A leucine jutting from a loop, just past the end of a helix, marked one edge of the site on the target, the chromosomal phosphoglycolate phosphatase of Aneurinibacillus. An 87-residue minibinder lay across this helix and its neighboring loops. All structures and binding effects described here were predicted by computation rather than measured.

Target sequence: MTEKQYGIIFDMDNTLLQSRIDFGGMKRAVFEEIVSRGLCAGDLAWQDHTASQLIELARQSGKMTKEAEGVIWEAVERFEREGMREAILEPHVLDMLTDLYDYGYLIILTNNARSAAVEALTRTGIAHYFDHIAGREQMTALKPSPSGILHVLNQYLHVPEERWTFVGDSWIDGKAAQDGGIRFFLYRGDSEEMARRGVRPHVHIRHMSELGGHVRDQEGR

Starting binder: MRPYTPAERARLLDLYRTELGALLRELAPDFADDFAREIDPDFDFGSEADRDRLWWFFLDLAREHPELEIRIYRFQRRAQAEVDAAR

Predicted complex (target, then binder):
Amino acid sequence: MTEKQYGIIFDMDNTLLQSRIDFGGMKRAVFEEIVSRGLCAGDLAWQDHTASQLIELARQSGKMTKEAEGVIWEAVERFEREGMREAILEPHVLDMLTDLYDYGYLIILTNNARSAAVEALTRTGIAHYFDHIAGREQMTALKPSPSGILHVLNQYLHVPEERWTFVGDSWIDGKAAQDGGIRFFLYRGDSEEMARRGVRPHVHIRHMSELGGHVRDQEGR
Amino acid sequence: MRPYTPAERARLLDLYRTELGALLRELAPDFADDFAREIDPDFDFGSEADRDRLWWFFLDLAREHPELEIRIYRFQRRAQAEVDAAR
């Protein structure tokens, strides 16, 4: 088997898939669990937080146990898996993956649970394109931390950092890529938000069909 | 993953046990003895099971010592580059 010389890391949500995660229900379930365990104040304005932010607040209480955190993340995983049951592909994803199948390693890196990612990618018919599927279990901290990117890169150390590209729609993807030392291609997204967050995409694409040309242009330099 | 020659495996093992081991004895002594047990002389960089076990060890370490996560990664990158350059 010939070793591949390039790699592309994709975010999943709003980059490859459109999902129907009930984020309102998710963060309510997380809030209720952390309050019942005394990990935050019952009058917290939880609606203004994401599920991840609520979990971080619970960690900062100093009272979060491994058991409690496990229960909370299992609840998050249930909402993610349910929302992924109706997931559909972003436009042009199949053509893009077919075009790039032999270009390099194709990788998923998502803040979602790995089980939810695998189920969604399998249901939408694209799981077999990916050499590695990394969920939040492979990170010490979620994106925008570079932890997940470092996880991917240490599985493929023969591919130098300058031959990796991260494709995502959000500033958290860009920040993770910058701090992880690899290129970031913004798919759709808000360029003003990128600027406010100090994220400088190498390329900004509007359609996933554009990706193949741009990654090949980078290797040709 | 490309296969490693015996010389490459020996060199990687030496780099991990000496250089990374020394770093951990200095900056994460609570993990240093466990690291020596994880990366013993029979550790096989070509084995997926051995790499996964080491990866989970580094994940646990990074949760206790977050500042070391990127330093350990950069060590791994440098060690890999050394054995690749010797080809």

The binder faced the site mainly with its third and fourth helices. Each round was compared with the parent sequence, the best design up to that point.

## Round 1: position 60

With D to R at position 60 of the binder, predicted binding stayed about level with the parent sequence. Neither side chain, on the third helix, made steady contact with the target, which probably explained why reversing the charge mattered so little. Nearby, binder R63 gained a hydrogen bond to the backbone of target E137, while binder L59 left target T140. The parent sequence was kept.

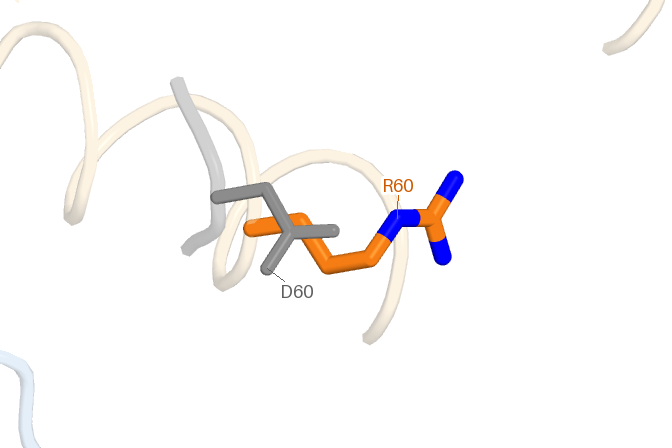
D to R at position 60, with the old side chain gray and the new one orange; target residues, blue in the close-ups, are too distant to appear here. Only one of the repeated predictions is pictured each time, with dashes for its possible hydrogen bonds; a bond that most other predictions lack is treated as absent in the text.

## Round 2: positions 55 and 63

Computationally, the binder carrying W to L at position 55 and R to D at position 63 bound less well than the parent sequence. On the third helix, W55 had packed against target Q138 and H151 and hydrogen-bonded to H151, whereas leucine lay against N154 and Q155. Aspartate only grazed target T140, where R63 had rested, and binder L59 lost that contact too. The pair was discarded, and this round could not separate their effects.

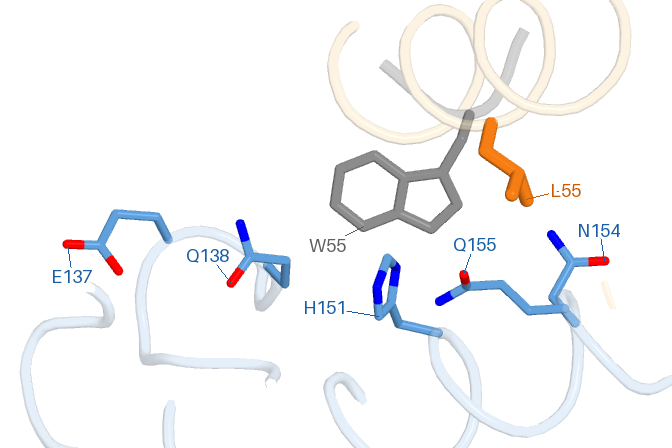
W to L at position 55, with target E137, Q138, H151, N154 and Q155.

## Round 3: positions 2 and 77

When R to E at position 2 and R to K at position 77 were made, the binder was predicted to bind far worse. R2, in the binder's opening loop, had touched target E3, so a glutamate there might have been repelled. R77, on the fourth helix, had packed against target L157 and hydrogen-bonded to the backbone of L157 and V159. The variant had no reliable placement on the target, and either mutation could have been responsible. Neither was retained.

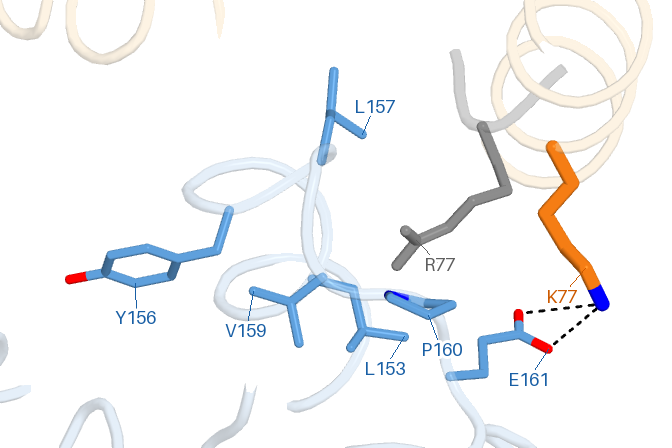
R to K at position 77, with target L153, Y156, L157, V159, P160 and E161.

## Round 4: position 73

After Y to R at position 73, modelled binding fell sharply. This fourth-helix tyrosine had laid its ring against target L150 and L153 and hydrogen-bonded to E161. Arginine might in principle have paired with that glutamate, but no convincing complex emerged, suggesting that charge was a poor substitute for a ring beside the leucines. Tyrosine stayed.

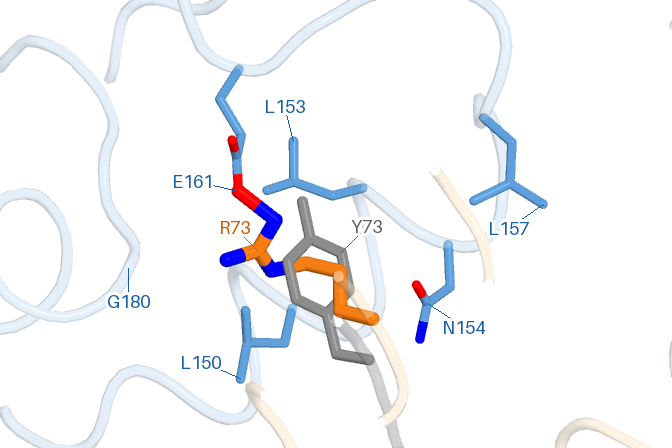
Y to R at position 73, with target L150, L153, N154, L157, E161 and G180.

## Round 5: position 69

The mutation E to F at position 69 was predicted to reduce affinity. On the fourth helix, E69 had hydrogen-bonded to target T140 and S147 and packed against S147 and L150. Phenylalanine touched all three but could form neither bond, and binder R63 lost its contact with T140. In this arrangement, the ring apparently did not repay the loss of polar partners for two hydroxyl-bearing residues. It was not adopted.

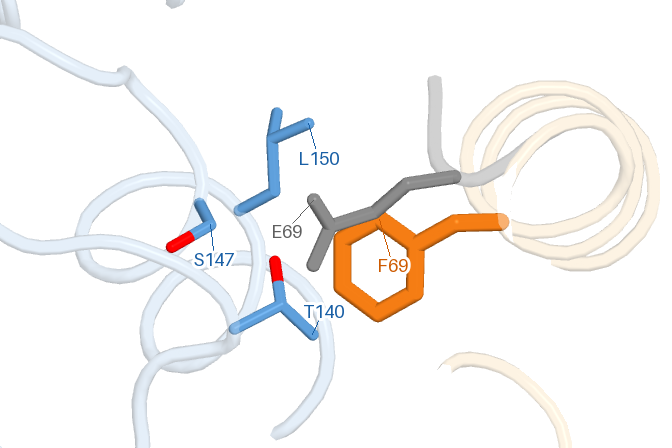
E to F at position 69, with target T140, S147 and L150.

## Round 6: position 55

The variant with W to L at position 55 alone outperformed the parent sequence in predicted binding. As in round 2, leucine exchanged contacts with target Q138 and H151 for N154 and Q155, and binder L59 left T140. The smaller side chain may have sat more easily against the target helix, though the contacts did not explain the gain. This variant became the parent sequence, and it implicated D63 in the decline of round 2.

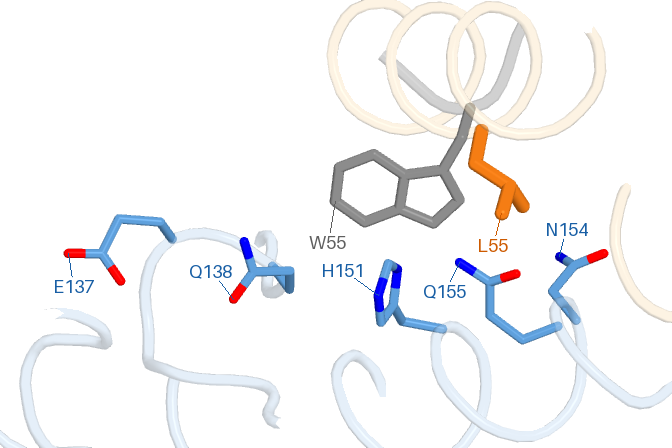
W to L at position 55, with target E137, Q138, H151, N154 and Q155.

## Round 7: positions 77 and 80

With R to H at position 77 and Q to R at position 80, predicted binding dropped far below that of the new parent sequence. Both original residues had packed against target L157, and R77 had also bonded to the loop's backbone. Histidine was plausibly too short to do the same, but the variant could not be placed with confidence, and neither mutation was isolated. Both were dropped.

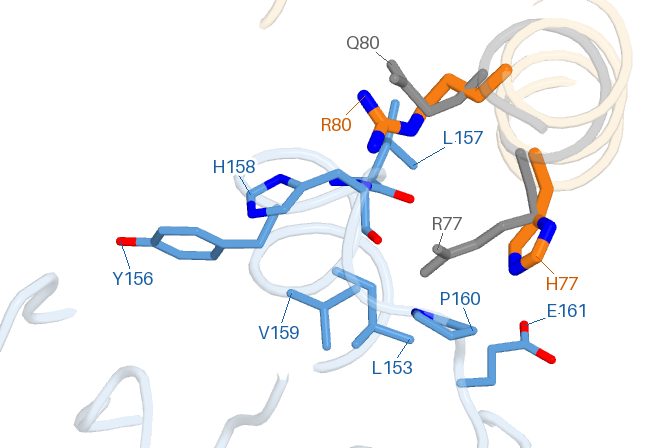
R to H at position 77 and Q to R at position 80, laid onto the earlier pose, with target L153 and Y156 through E161.

## Round 8: positions 59 and 62

Computationally, the binder carrying L to R at position 59 and A to V at position 62 bound much more weakly. On the third helix, L59 had packed against target Q138 and M139, while A62 had just brushed T140. Added charge or bulk might have crowded this loop, but no dependable structure was available to show it. The parent sequence stood.

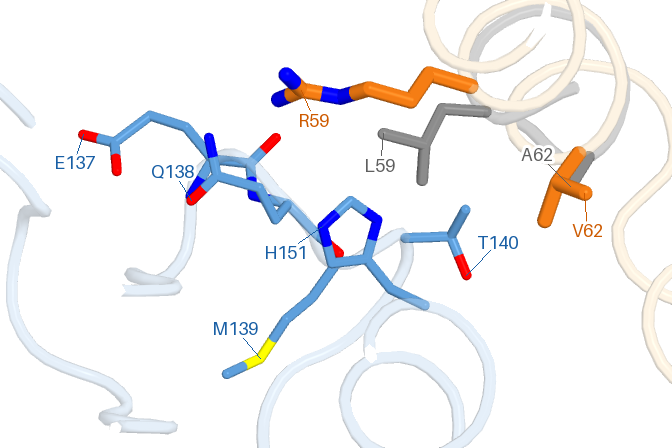
L to R at position 59 and A to V at position 62, laid onto the earlier pose, with target E137 through T140 and H151.

## Round 9: position 69

When E to F at position 69 was made with L55 in place, the binder was expected to bind far worse. Again the mutation removed the glutamate's hydrogen bonds to target T140 and S147, and this time no credible binding geometry was found. As a lone change, phenylalanine seemed unable to replace that polar attachment, and it was set aside.

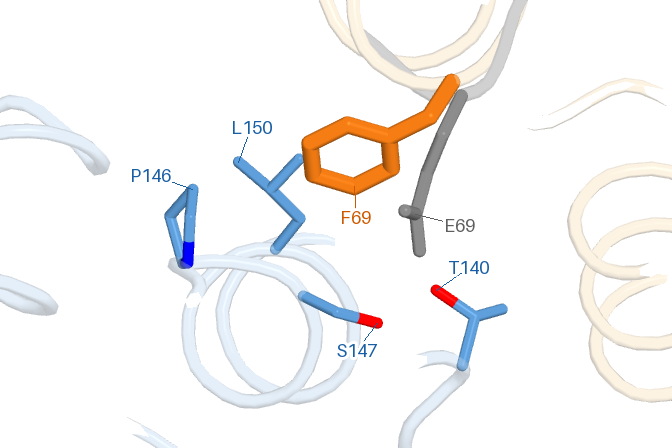
E to F at position 69, laid onto the earlier pose, with target T140, P146, S147 and L150.

## Round 10: positions 63 and 69

After R to D at position 63 and E to F at position 69, modelled binding rose above that of the parent sequence. The binder shifted on the target. R63 had packed on target T140 and bonded to the backbone of E137 and M139; D63 instead touched A141 and hydrogen-bonded to S145. F69, lacking the glutamate's bonds to T140 and S147, settled among target P146, I149, L150, L153 and G180, a largely nonpolar patch suited to a ring.

Binder W56 gained contacts with target Q138, M139 and T140. Binder R2 lost its backbone bond to target E3, and binder L55 and L59 left Q155 and Q138, respectively. Each mutation had separately lowered predicted binding in the L55 background, so the gain belonged to the pair, perhaps because releasing both old attachments let the ring reach its new site. This variant became the parent sequence.

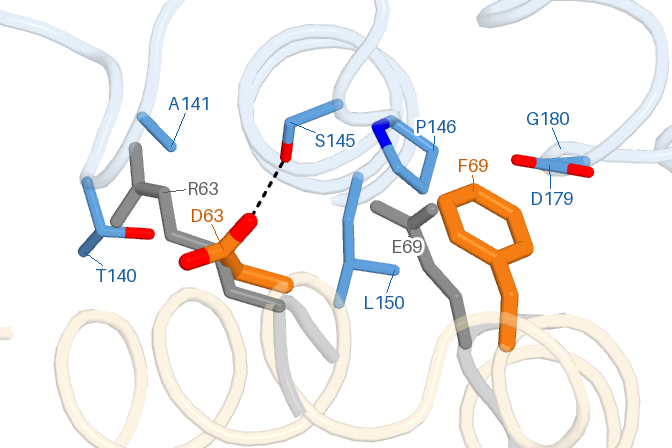
R to D at position 63 and E to F at position 69, with the old binder laid onto the new pose and target T140, A141, S145, P146, L150, D179 and G180.

## Round 11: position 73

The mutation Y to M at position 73 was predicted to reduce affinity greatly. In the shifted complex, Y73 had packed against target L150, L153, L157 and E161 and hydrogen-bonded to the backbone of L153, Y156 and V159. Methionine offered a nonpolar chain but neither ring nor hydroxyl, which may have been why its placement was uncertain. Tyrosine was retained.

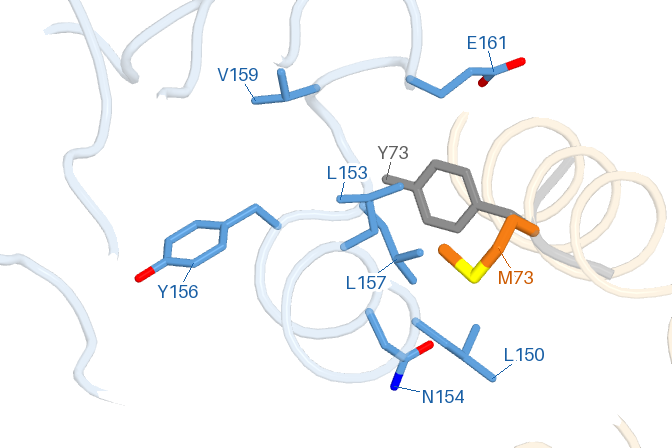
Y to M at position 73, with target L150, L153, N154, Y156, L157, V159 and E161.

## Round 12: positions 63 and 77

The variant with D to S at position 63 and R to Q at position 77 fell far short of the parent sequence in predicted binding. Serine kept the bond to target S145 and added one to T140, but left A141. Glutamine retained the bond to the backbone of target L157 and the packing on P160, but lost arginine's bond to the H158 backbone and its packing on L157. Binder Q80 also left L157. A looser hold on this loop was a plausible cause, although serine's share was unknown. Neither mutation was kept.

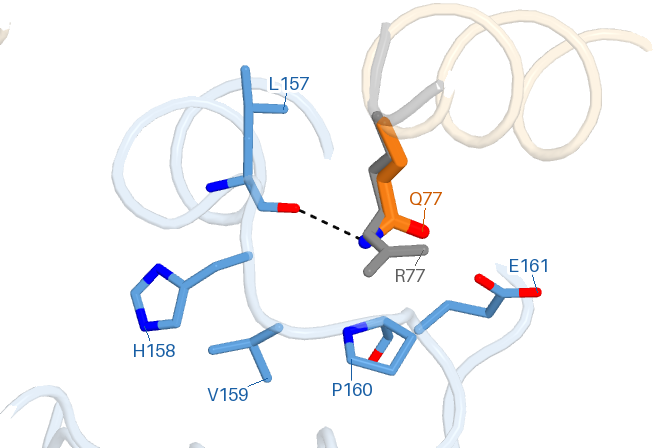
R to Q at position 77, with target L157 through E161.

## Round 13: position 73

With Y to L at position 73, predicted binding was far below that of the parent sequence. No trustworthy complex was obtained. Leucine matched the target's leucines chemically but, like methionine, could not reproduce tyrosine's flat face or its backbone hydrogen bonds. Hydrophobicity alone appeared insufficient, and tyrosine remained.

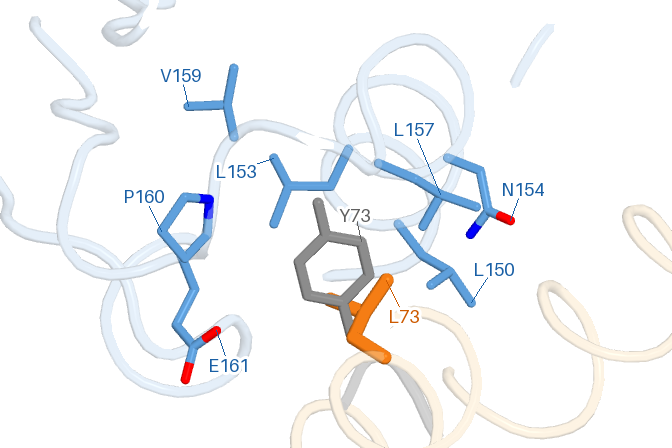
Y to L at position 73, with target L150, L153, N154, L157, V159, P160 and E161.

## Round 14: position 77

Computationally, the binder carrying only R to K at position 77 bound much less well. R77 had bonded to the backbone of target L157 and H158 while lying against L157 and P160. Lysine preserved the charge yet gave no well-defined complex, suggesting that the loop needed arginine's reach and its broad array of hydrogen-bond donors. Arginine was kept.

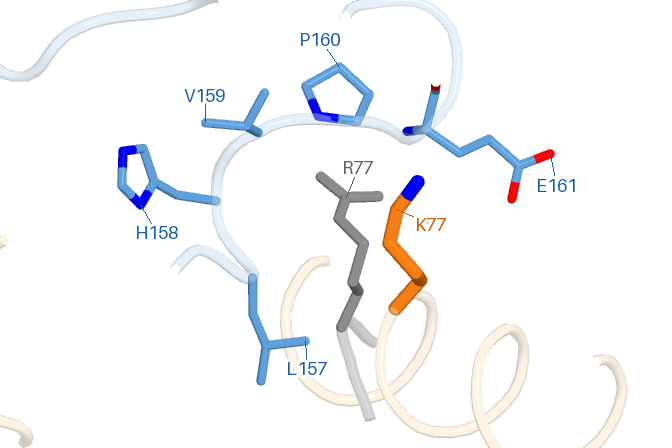
R to K at position 77, with target L157 through E161.

## Round 15: position 66

When P to N at position 66 was made, the binder was predicted to bind far worse. P66, early in the fourth helix, had packed against target P146 and D179; asparagine touched only P146. Farther along, binder Y73 and R77 lost their bonds to the backbone of target L153 and H158, respectively, and binder Q80 left L157. Proline's rigidity may have positioned the whole helix, and it stayed.

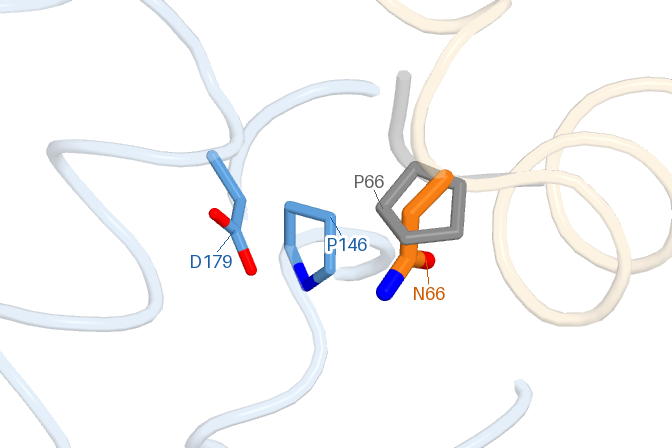
P to N at position 66, with target P146 and D179.

## What the target favored

The best design came from round 10 and carried W to L at position 55, R to D at position 63 and E to F at position 69. Its predicted binding was far better than that of the starting binder, and its interface was modelled with confidence.

Final binder: MRPYTPAERARLLDLYRTELGALLRELAPDFADDFAREIDPDFDFGSEADRDRLLWFFLDLADEHPELFIRIYRFQRRAQAEVDAAR

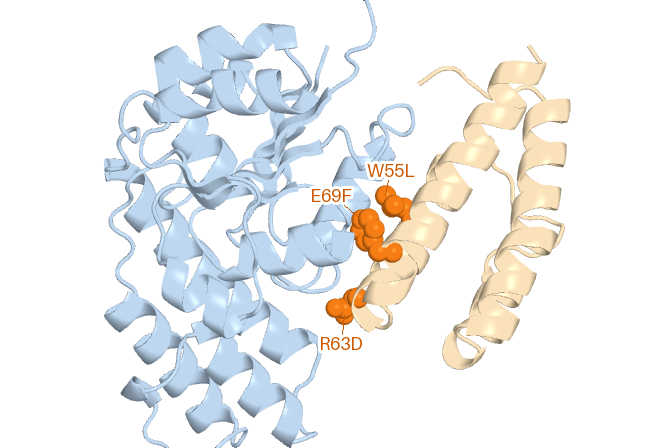
The whole final complex, with the target pale blue, the binder pale orange and the side chains that differ from the start as orange spheres.

The predictions favored a fourth helix with rigid P66 against target P146, aromatic F69 in the patch around I149, L150 and L153, and Y73 and R77 bonding to the backbone in and beside the L157 loop. Binder R74 added a salt bridge to target E161, though that position went untested. On the third helix, they favored leucine over tryptophan at position 55 and a short acidic residue at position 63 near target S145, with W56 and L59 lying against the T140 loop.

The predictions argued against introducing D63 or F69 without the other, replacing P66 with asparagine, or trading Y73 for a charged or aliphatic side chain. Every variant lacking R77 also fared much worse, even the one that simply substituted lysine.